Shaping a minibinder against a bacterial dehydratase

The target is 4a-hydroxytetrahydrobiopterin dehydratase from a Nitrospirota bacterium, possibly a single domain of the protein.

Target sequence: METAMDSGWIESGSAIEREFTFSSYLDGAKFAATVAEKAEEVAHHPDIVIGYKKVKIITTTHDRGDTVTQKDINLANEIDTLYQAG

The starting design, a helical minibinder of 92 residues: NAAKKAARAGRKLSRRKIRKLLQINAMRRALQQLMKKLGVKSKKLKKKLEKILEELKDLVGDAKEDELPKVMKKMKMSFMMMAMMIKIKAAQ

The two are predicted to dock like this:
């Protein structure tokens, strides 16, 4: 029950963020590109930080003075789905 | 209800609501994983589960801050019910 409700996303300042891990740097870069394509599709853009075998995603809504809105929650769900499928 | 959803989409979320909405995202993934694990592929059941999850998101979005404990109780009950629905379908 409680583990099933652990989203993996944390609040950081006026944003939410999550770090994703990969078996290779290239897999992380490919994931980041897929996230960027989704961001264009939904017209809501996160910060994508590509590290070594890790990708950090940070999302907030800028036009509301940098605050978390339903747009960020929906984007987080889409990103998690992309990670789960990969 | 469409106009109500659109008005909520750009609204600042309280910290309590952020947590609950992220928890609903996690519930969706857990239910999807359970369906995959048990080999349940029913499109009708998937559609019903998605409707329940969307109703929970609306409930969180519409709740007053002092109503959120009751919303959390309903989220937990709904999750247990949806998991049971998947397990029952798998046993058929």
């Amino acid at each position: 029950m409680e583990t099933a409700m652990d989203s993996g996303w944390i609040e950081s300042g006026s944003a939410i963020e999550r770090e994703f891990t990969f078996s290779s740097y290239l897999d992380g870069a490919k994931f980041a590109a897929t996230v960027a394509e989704k961001a264009e599709e939904v017209a809501h853009h996160p910060d994508i930080v590509i590290g070594y075998k890790k990708v950090k995603i940070i999302t907030t809504t800028h036009d509301r003075g940098d605050t978390v809105t339903q747009k960020d929650i929906n984007l987080a769900n889409e990103i998690d789905t992309l990670y789960q499928a990969g | 209800n469409a106009a109500k959803k659109a008005a909520r989409a750009g609204r600042k979320l309280s910290r309590r609501k952020i947590r609950k909405l992220l928890q609903i995202n996690a519930m969706r993934r857990a239910l999807q994983q359970l369906m995959k694990k048990l080999g349940v592929k029913s499109k009708k059941l998937k559609k019903k589960l998605e409707k329940i999850l969307e109703e929970l998101k609306d409930l969180v979005g519409d709740a007053k801050e002092d109503e959120l404990p009751k919303v959390m109780k309903k989220m937990k009950m709904s999750f247990m019910m949806m998991a049971m629905m998947i397990k029952i379908k798998a046993a058929q």

The site takes in the target's N-terminal residues, strands bearing Glu11 and Ile16, a loop around Val68 and the helix from Gln70 to Gln84. The binder meets it mainly with its second helix. All structures and outcomes here are computed, not measured. Each variant is built on the reference, the best design so far, and every change is in the binder.

Q: What follows from phenylalanine in place of Leu13, tryptophan in place of Leu21 and glutamate in place of Gln33?

A: A large predicted loss. In the loop before the second helix, Leu13 makes a backbone hydrogen bond with target Val68 and rests against Val68, Thr69 and Ile73. Phenylalanine keeps only Thr69, and neighboring loop contacts vanish, suggesting that the ring displaces the loop. Trp21 still meets target Ile73, and Glu33 adds a hydrogen bond to Gln84.

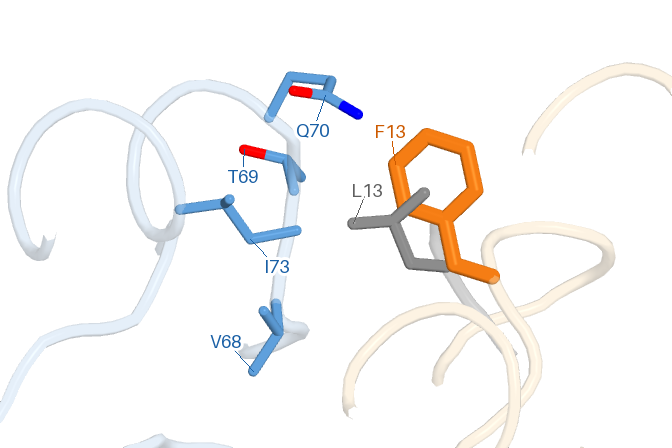
Phenylalanine in place of Leu13 near target Val68, Thr69 and Ile73, with the old side chain gray, the new one orange and target residues blue. Here and below, any dashes link polar atoms that lie close in one sampled model; the text follows the consensus of the predictions, so the two can differ.

Q: How about valine in place of Leu21, serine in place of Asn25 and valine in place of Ala26?

A: This scores far below the reference, and its placement is uncertain. In the reference, these second-helix residues touch target Ile73, Asn77, Met5 and Ser7, and Asn25 hydrogen-bonds to the Ile73 backbone. Serine may be too short for that bond, and branched valines suit helices poorly.

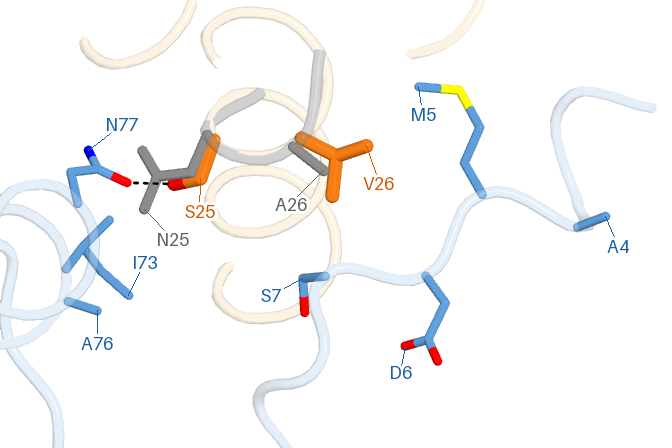
Valine in place of Ala26 and serine in place of Asn25, with target Met5, Ser7, Ile73 and Asn77.

Q: What do proline in place of Lys12 and glutamine in place of Arg29 do?

A: They are predicted to stabilize the complex, and both enter the reference. Arg29 has a salt bridge to target Asp80 but lies near the like-charged Arg18. Neutral glutamine plausibly avoids that repulsion, and it hydrogen-bonds to target Asn77 and Thr81. Pro12 keeps the contact with target Thr67 and may stiffen the loop.

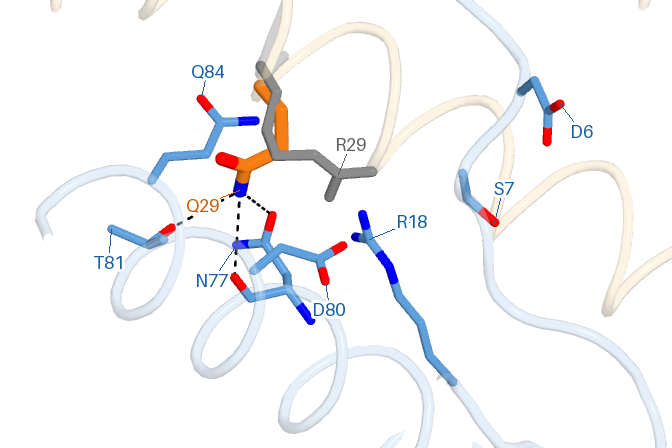
Glutamine in place of Arg29, with target Arg18, Asn77, Asp80 and Thr81.

Q: How does the design fare with tyrosine in place of Leu21, serine in place of Gln29 and glutamate in place of Gln33?

A: It scores about level, so the reference stays. Serine gives up the bonds to target Asn77 and Thr81, but Ser29 and Glu33 both hydrogen-bond to Gln84, and Tyr21 reaches Gln70 as well as Ile73. Gains and losses may cancel.

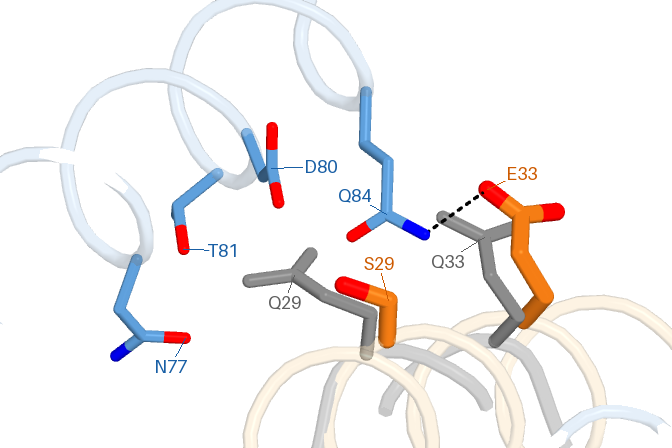
Serine in place of Gln29 and glutamate in place of Gln33, with target Asn77, Thr81 and Gln84.

Q: What about leucine in place of Ala9, methionine in place of Arg19 and threonine in place of Ala26?

A: The variant is a poorer predicted binder. Leu9, in the first helix, gains backbone hydrogen bonds with target Thr69, Gln70 and Lys71. However, Met19 loses arginine's faint contact with target Glu11, and Thr26 keeps Met5 but loses Ser7. Its branched side chain may fit badly there.

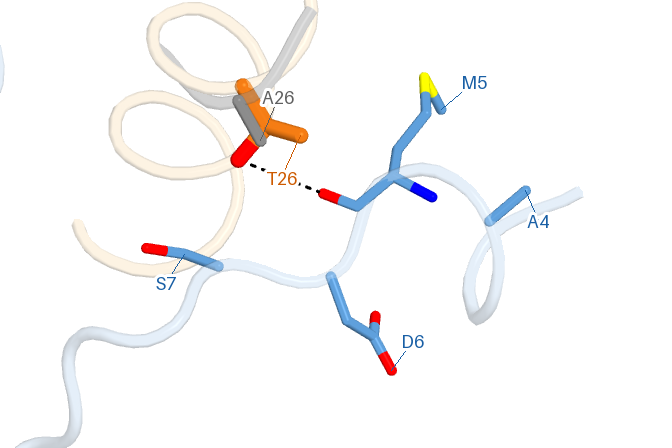
Threonine in place of Ala26, with target Ala4, Met5, Asp6 and Ser7.

Q: And leucine in place of Ala9 alongside arginine in place of both Lys5 and Met77?

A: This is computed to be favorable, and all three changes carry forward. Where alanine only grazes the target, Leu9 lies against Gln70 and Lys71 and hydrogen-bonds with them backbone to backbone. Neither arginine holds a lasting contact, so leucine is the likeliest contributor, though it is not tested alone.

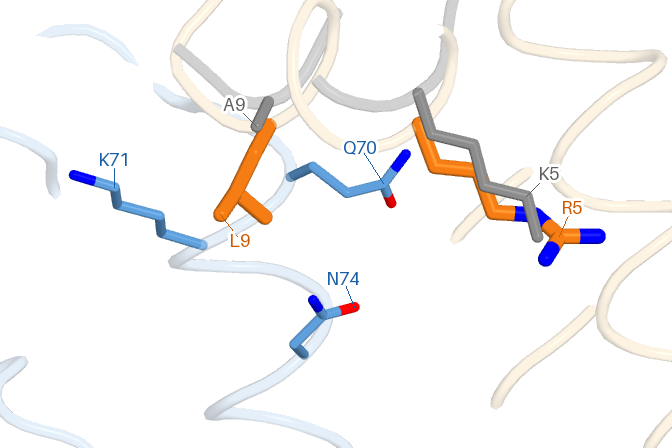
Leucine in place of Ala9 and arginine in place of Lys5, with target Gln70, Lys71 and Asn74.

Q: What comes of aspartate in place of Pro12 and arginine in place of Leu22?

A: The pair is predicted to destabilize the complex greatly, leaving no reliable binding arrangement. Leu22 normally sits against target Trp9, Ile16 and Ile73, a hydrophobic patch where burying a charge should be costly. Aspartate may also loosen the loop.

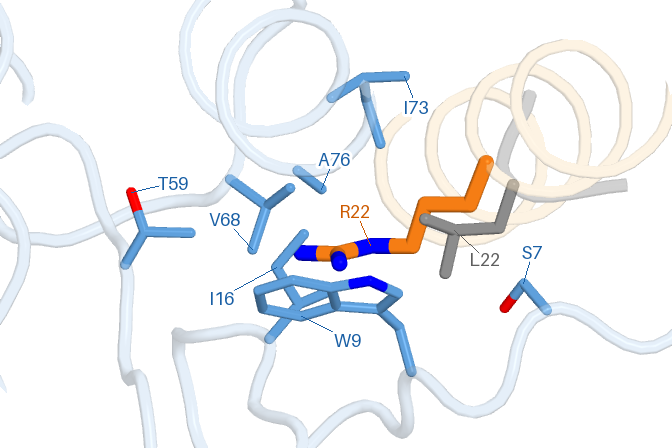
Arginine in place of Leu22, laid onto the earlier design's pose, with target Trp9, Ile16 and Ile73.

Q: Where do glutamine in place of Asn25, leucine in place of Arg28 and asparagine in place of Phe79 leave the design?

A: Far below the reference in score. The longer Gln25 bonds to target Asp80 instead of the Ile73 backbone, and Gln29 loses bonds to Asn77 and Thr81. In the fourth helix, Asn79 gives up phenylalanine's contact with target Ala4. Position 28 only brushes the target either way.

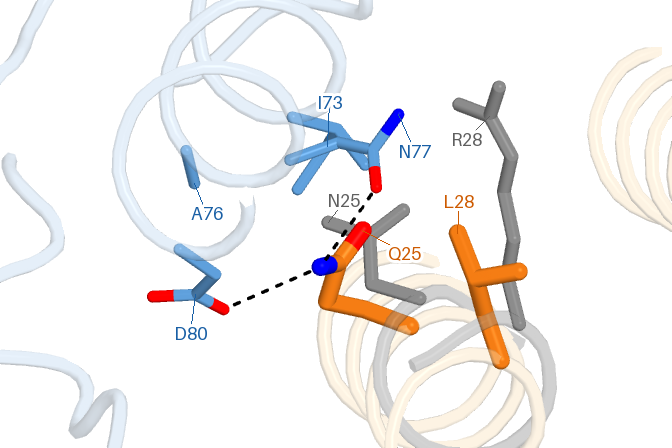
Glutamine in place of Asn25 and leucine in place of Arg28, with target Ile73, Asn77 and Asp80.

Q: What is the effect of arginine in place of Asn25 and glutamate in place of Lys57?

A: It is computed to be highly unfavorable, and the binder cannot be placed with confidence. Arginine may be too long for asparagine's spot by the target's Ile73 backbone. The other change removes the third-helix lysine that hydrogen-bonds to target Asn74.

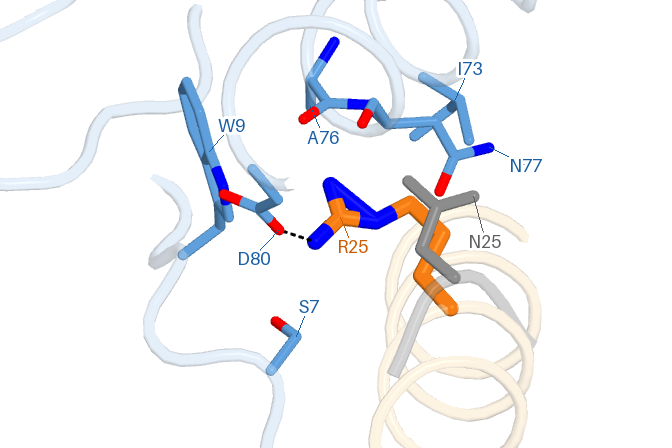
Arginine in place of Asn25, with target Ile73, Ala76, Asn77 and Asp80.

Q: Suppose we put phenylalanine in place of Leu22, aspartate in place of Gln29 and histidine in place of Met72?

A: The result is a much poorer predicted binder. Phe22 touches more of the target, adding Ser7 and Ala76, yet Asn25 loses its bond to Ile73. Asp29 holds no contact, perhaps being too short and repelled by target Asp80. His72, in the fourth helix, no longer rests on target Met5.

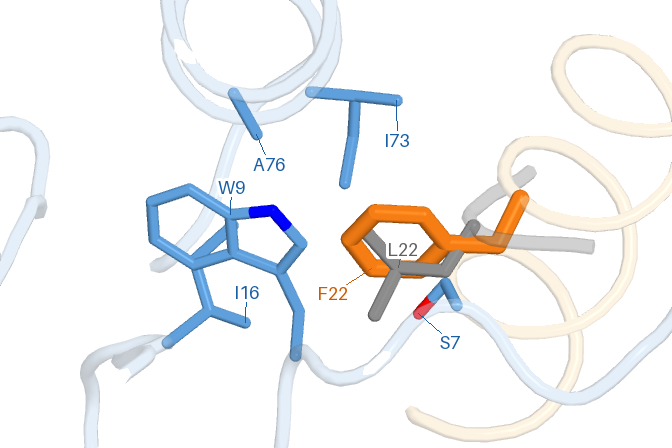
Phenylalanine in place of Leu22, with target Ser7, Trp9, Ile16, Ile73 and Ala76.

Q: And phenylalanine in place of Leu22 with methionine in place of Leu21 and arginine in place of Lys76?

A: The predicted loss is large. Met21 adds target Gln70 and Phe22 adds Ser7, while Arg76 loses a marginal touch on Met5. As in the previous variant, Leu9 slips from target Lys71 and Leu13 from Ile73, hinting that the ring shifts the binder.

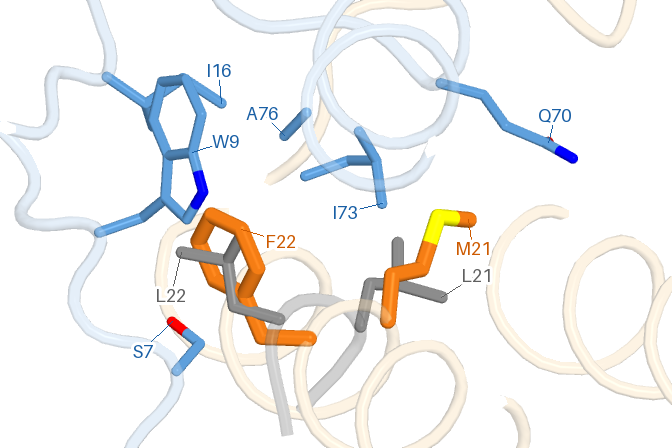
Phenylalanine in place of Leu22 and methionine in place of Leu21, with target Trp9, Ile16, Gln70 and Ile73.

Q: What happens with methionine in place of Arg15 and arginine in place of Asn25?

A: The variant scores far below the reference and finds no dependable position. Methionine cannot make Arg15's salt bridge to target Glu11. Both variants carrying Arg25 lose their placement, which casts suspicion on it without isolating it.

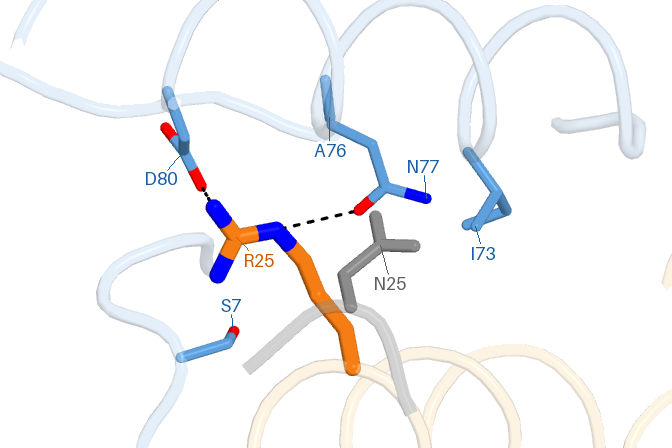
Arginine in place of Asn25, with target Ser7, Ile73, Asn77 and Asp80.

Q: How do alanine in place of Leu9, lysine in place of Pro12 and asparagine in place of Gln29 compare?

A: Together they are computed to be unfavorable. Ala9 lets go of the backbone bonds to target Gln70 and Lys71, while Lys12 still touches Thr67. Asn29, a carbon shorter than glutamine, keeps contact with target Gln84 but seems unable to reach its former hydrogen-bond partners.

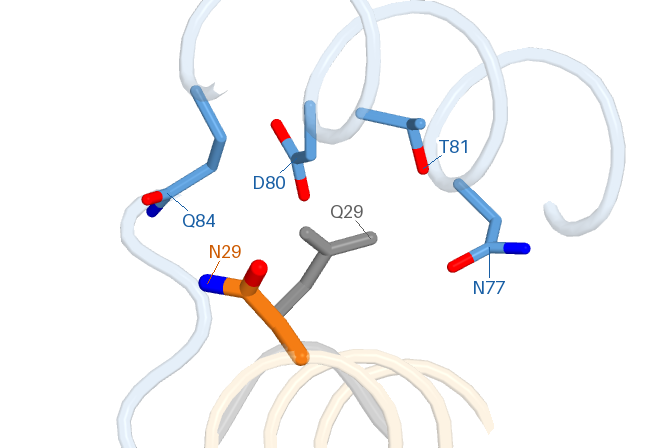
Asparagine in place of Gln29, with target Asn77, Asp80, Thr81 and Gln84.

Q: What about aspartate in place of Asn25 and valine in place of Ala26?

A: They are predicted to destabilize the complex substantially. Aspartate has asparagine's shape but cannot donate the hydrogen bond to the target's Ile73 backbone, and it brings negative charge near Asp80. Val26 loses target Asp6, and neighboring Gln23 and Met27 leave Met5, as though the extra bulk pushes that segment away.

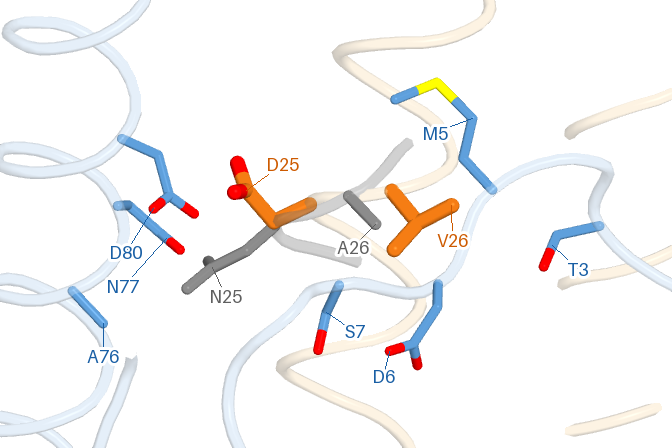
Valine in place of Ala26 and aspartate in place of Asn25, with target Met5, Asp6, Asn77 and Asp80.

Q: What do isoleucine in place of Leu13, proline in place of Leu21 and leucine in place of Gln33 bring?

A: A large predicted loss, with no trustworthy model of the complex. The original residues touch target Val68, Ile73 and Gln84, among others. Proline is the likeliest cause, since it would disrupt the second helix, though the other changes may contribute.

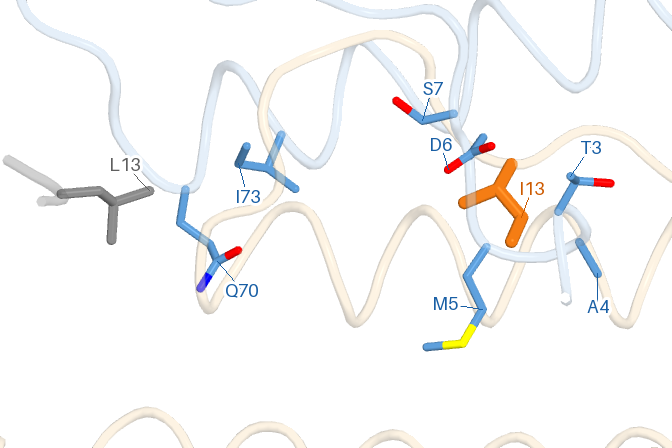
Isoleucine in place of Leu13, laid onto the earlier design's pose, with target Gln70 and Ile73.

Q: How does the complex respond to serine in place of Leu13, asparagine in place of Gln29 and tyrosine in place of Phe79?

A: It scores far below the reference. Ser13 keeps the backbone bond with target Val68 but none of leucine's packing, and Asn29 again lacks glutamine's hydrogen bonds. Tyr79 adds target Met1, evidently without making up the difference.

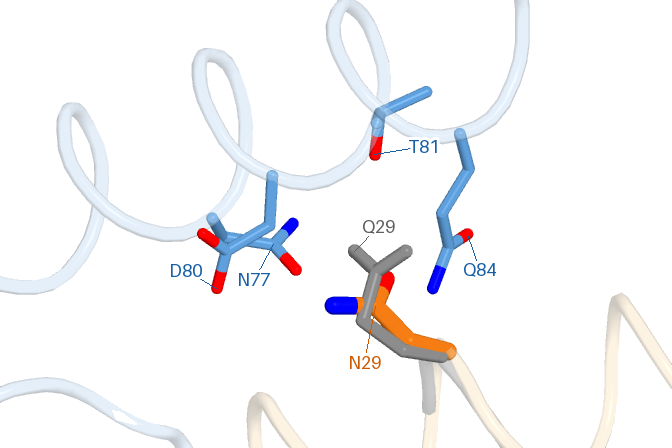
Asparagine in place of Gln29, beside target Asn77, Asp80, Thr81 and Gln84.

Q: What results from glycine in place of Ala26 and histidine in place of Gly61?

A: A better predicted binder, which becomes the reference. From the third helix, His61 packs against and hydrogen-bonds to target Gln70, where glycine offers nothing. Gly26 only skims target residues 4 to 7, but Lys76 now meets Glu2 and Phe79 meets Met5, so removing the methyl may let that segment settle. Leu13's contact with target Ile73 and Lys57's bond to Asn74 disappear, so neither seems essential.

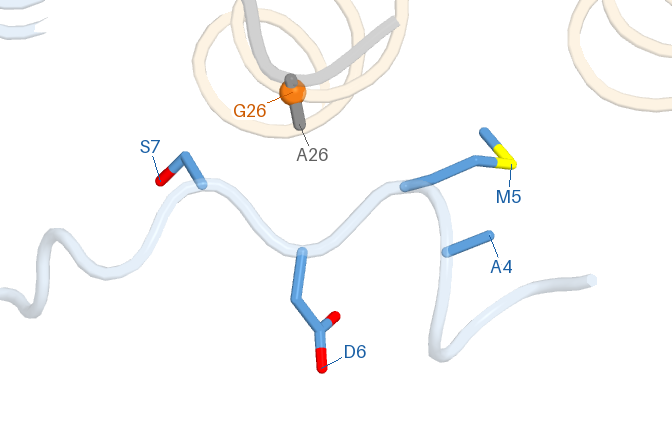
Glycine in place of Ala26, with target Ala4, Met5, Asp6 and Ser7.

Q: What about histidine in place of Met27 and threonine in place of Gln33?

A: This is a predicted loss. His27 touches target Ala4 and Met5, and Thr33 trades packing on Gln84 for a hydrogen bond. Meanwhile Met72 and Met75 leave target Met5, and Lys76 leaves Glu2. The polar ring may unsettle the nonpolar cluster around that methionine.

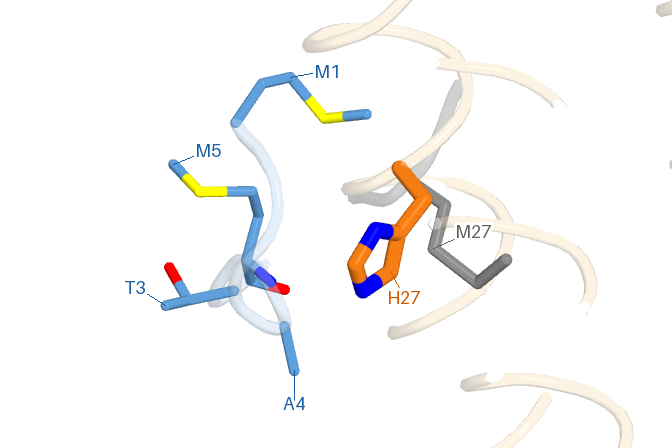
Histidine in place of Met27, with target Met1, Ala4 and Met5.

The best design carries Arg5, Leu9, Pro12, Gly26, Gln29, His61 and Arg77. It scores far above the start, and its interface is predicted with confidence.

Final sequence: NAAKRAARLGRPLSRRKIRKLLQINGMRQALQQLMKKLGVKSKKLKKKLEKILEELKDLVHDAKEDELPKVMKKMKRSFMMMAMMIKIKAAQ

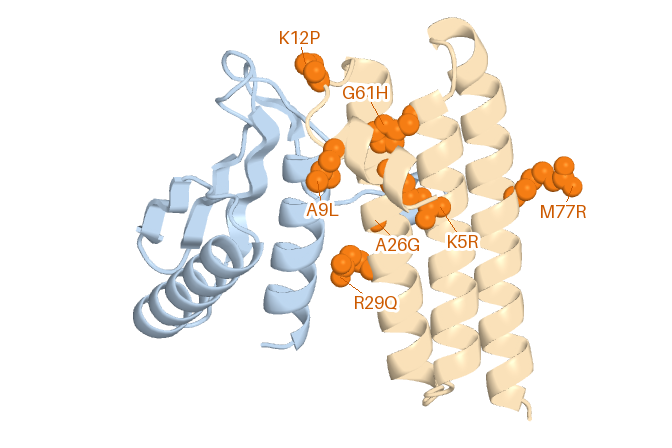
The whole final complex, target pale blue and binder pale orange, with side chains that differ from the start as orange spheres.

Because changes come in groups, what this target wants is inferred position by position. At the center, the predictions favor binder Leu22 against target Trp9, Ile16 and Ile73, and Asn25 donating a hydrogen bond to the Ile73 backbone. Position 26 seems to need glycine or alanine beside target Met5, which is cradled by nonpolar Met27, Met72, Met75 and Phe79. Glutamine at 29 has the length and neutrality to bond with target Asn77, Thr81 and Gln84, although serine is tolerated in one combination.

At the edges, the predictions favor Leu9 and His61 by target Gln70, Pro12 and Leu13 along the Thr67 to Thr69 loop, and positive Arg15 and Lys76 opposite Glu11 and Glu2. They disfavor a charge or aromatic ring at 22, replacements for Leu13 or Asn25, branched side chains at 26, asparagine or aspartate at 29, and proline within the second helix.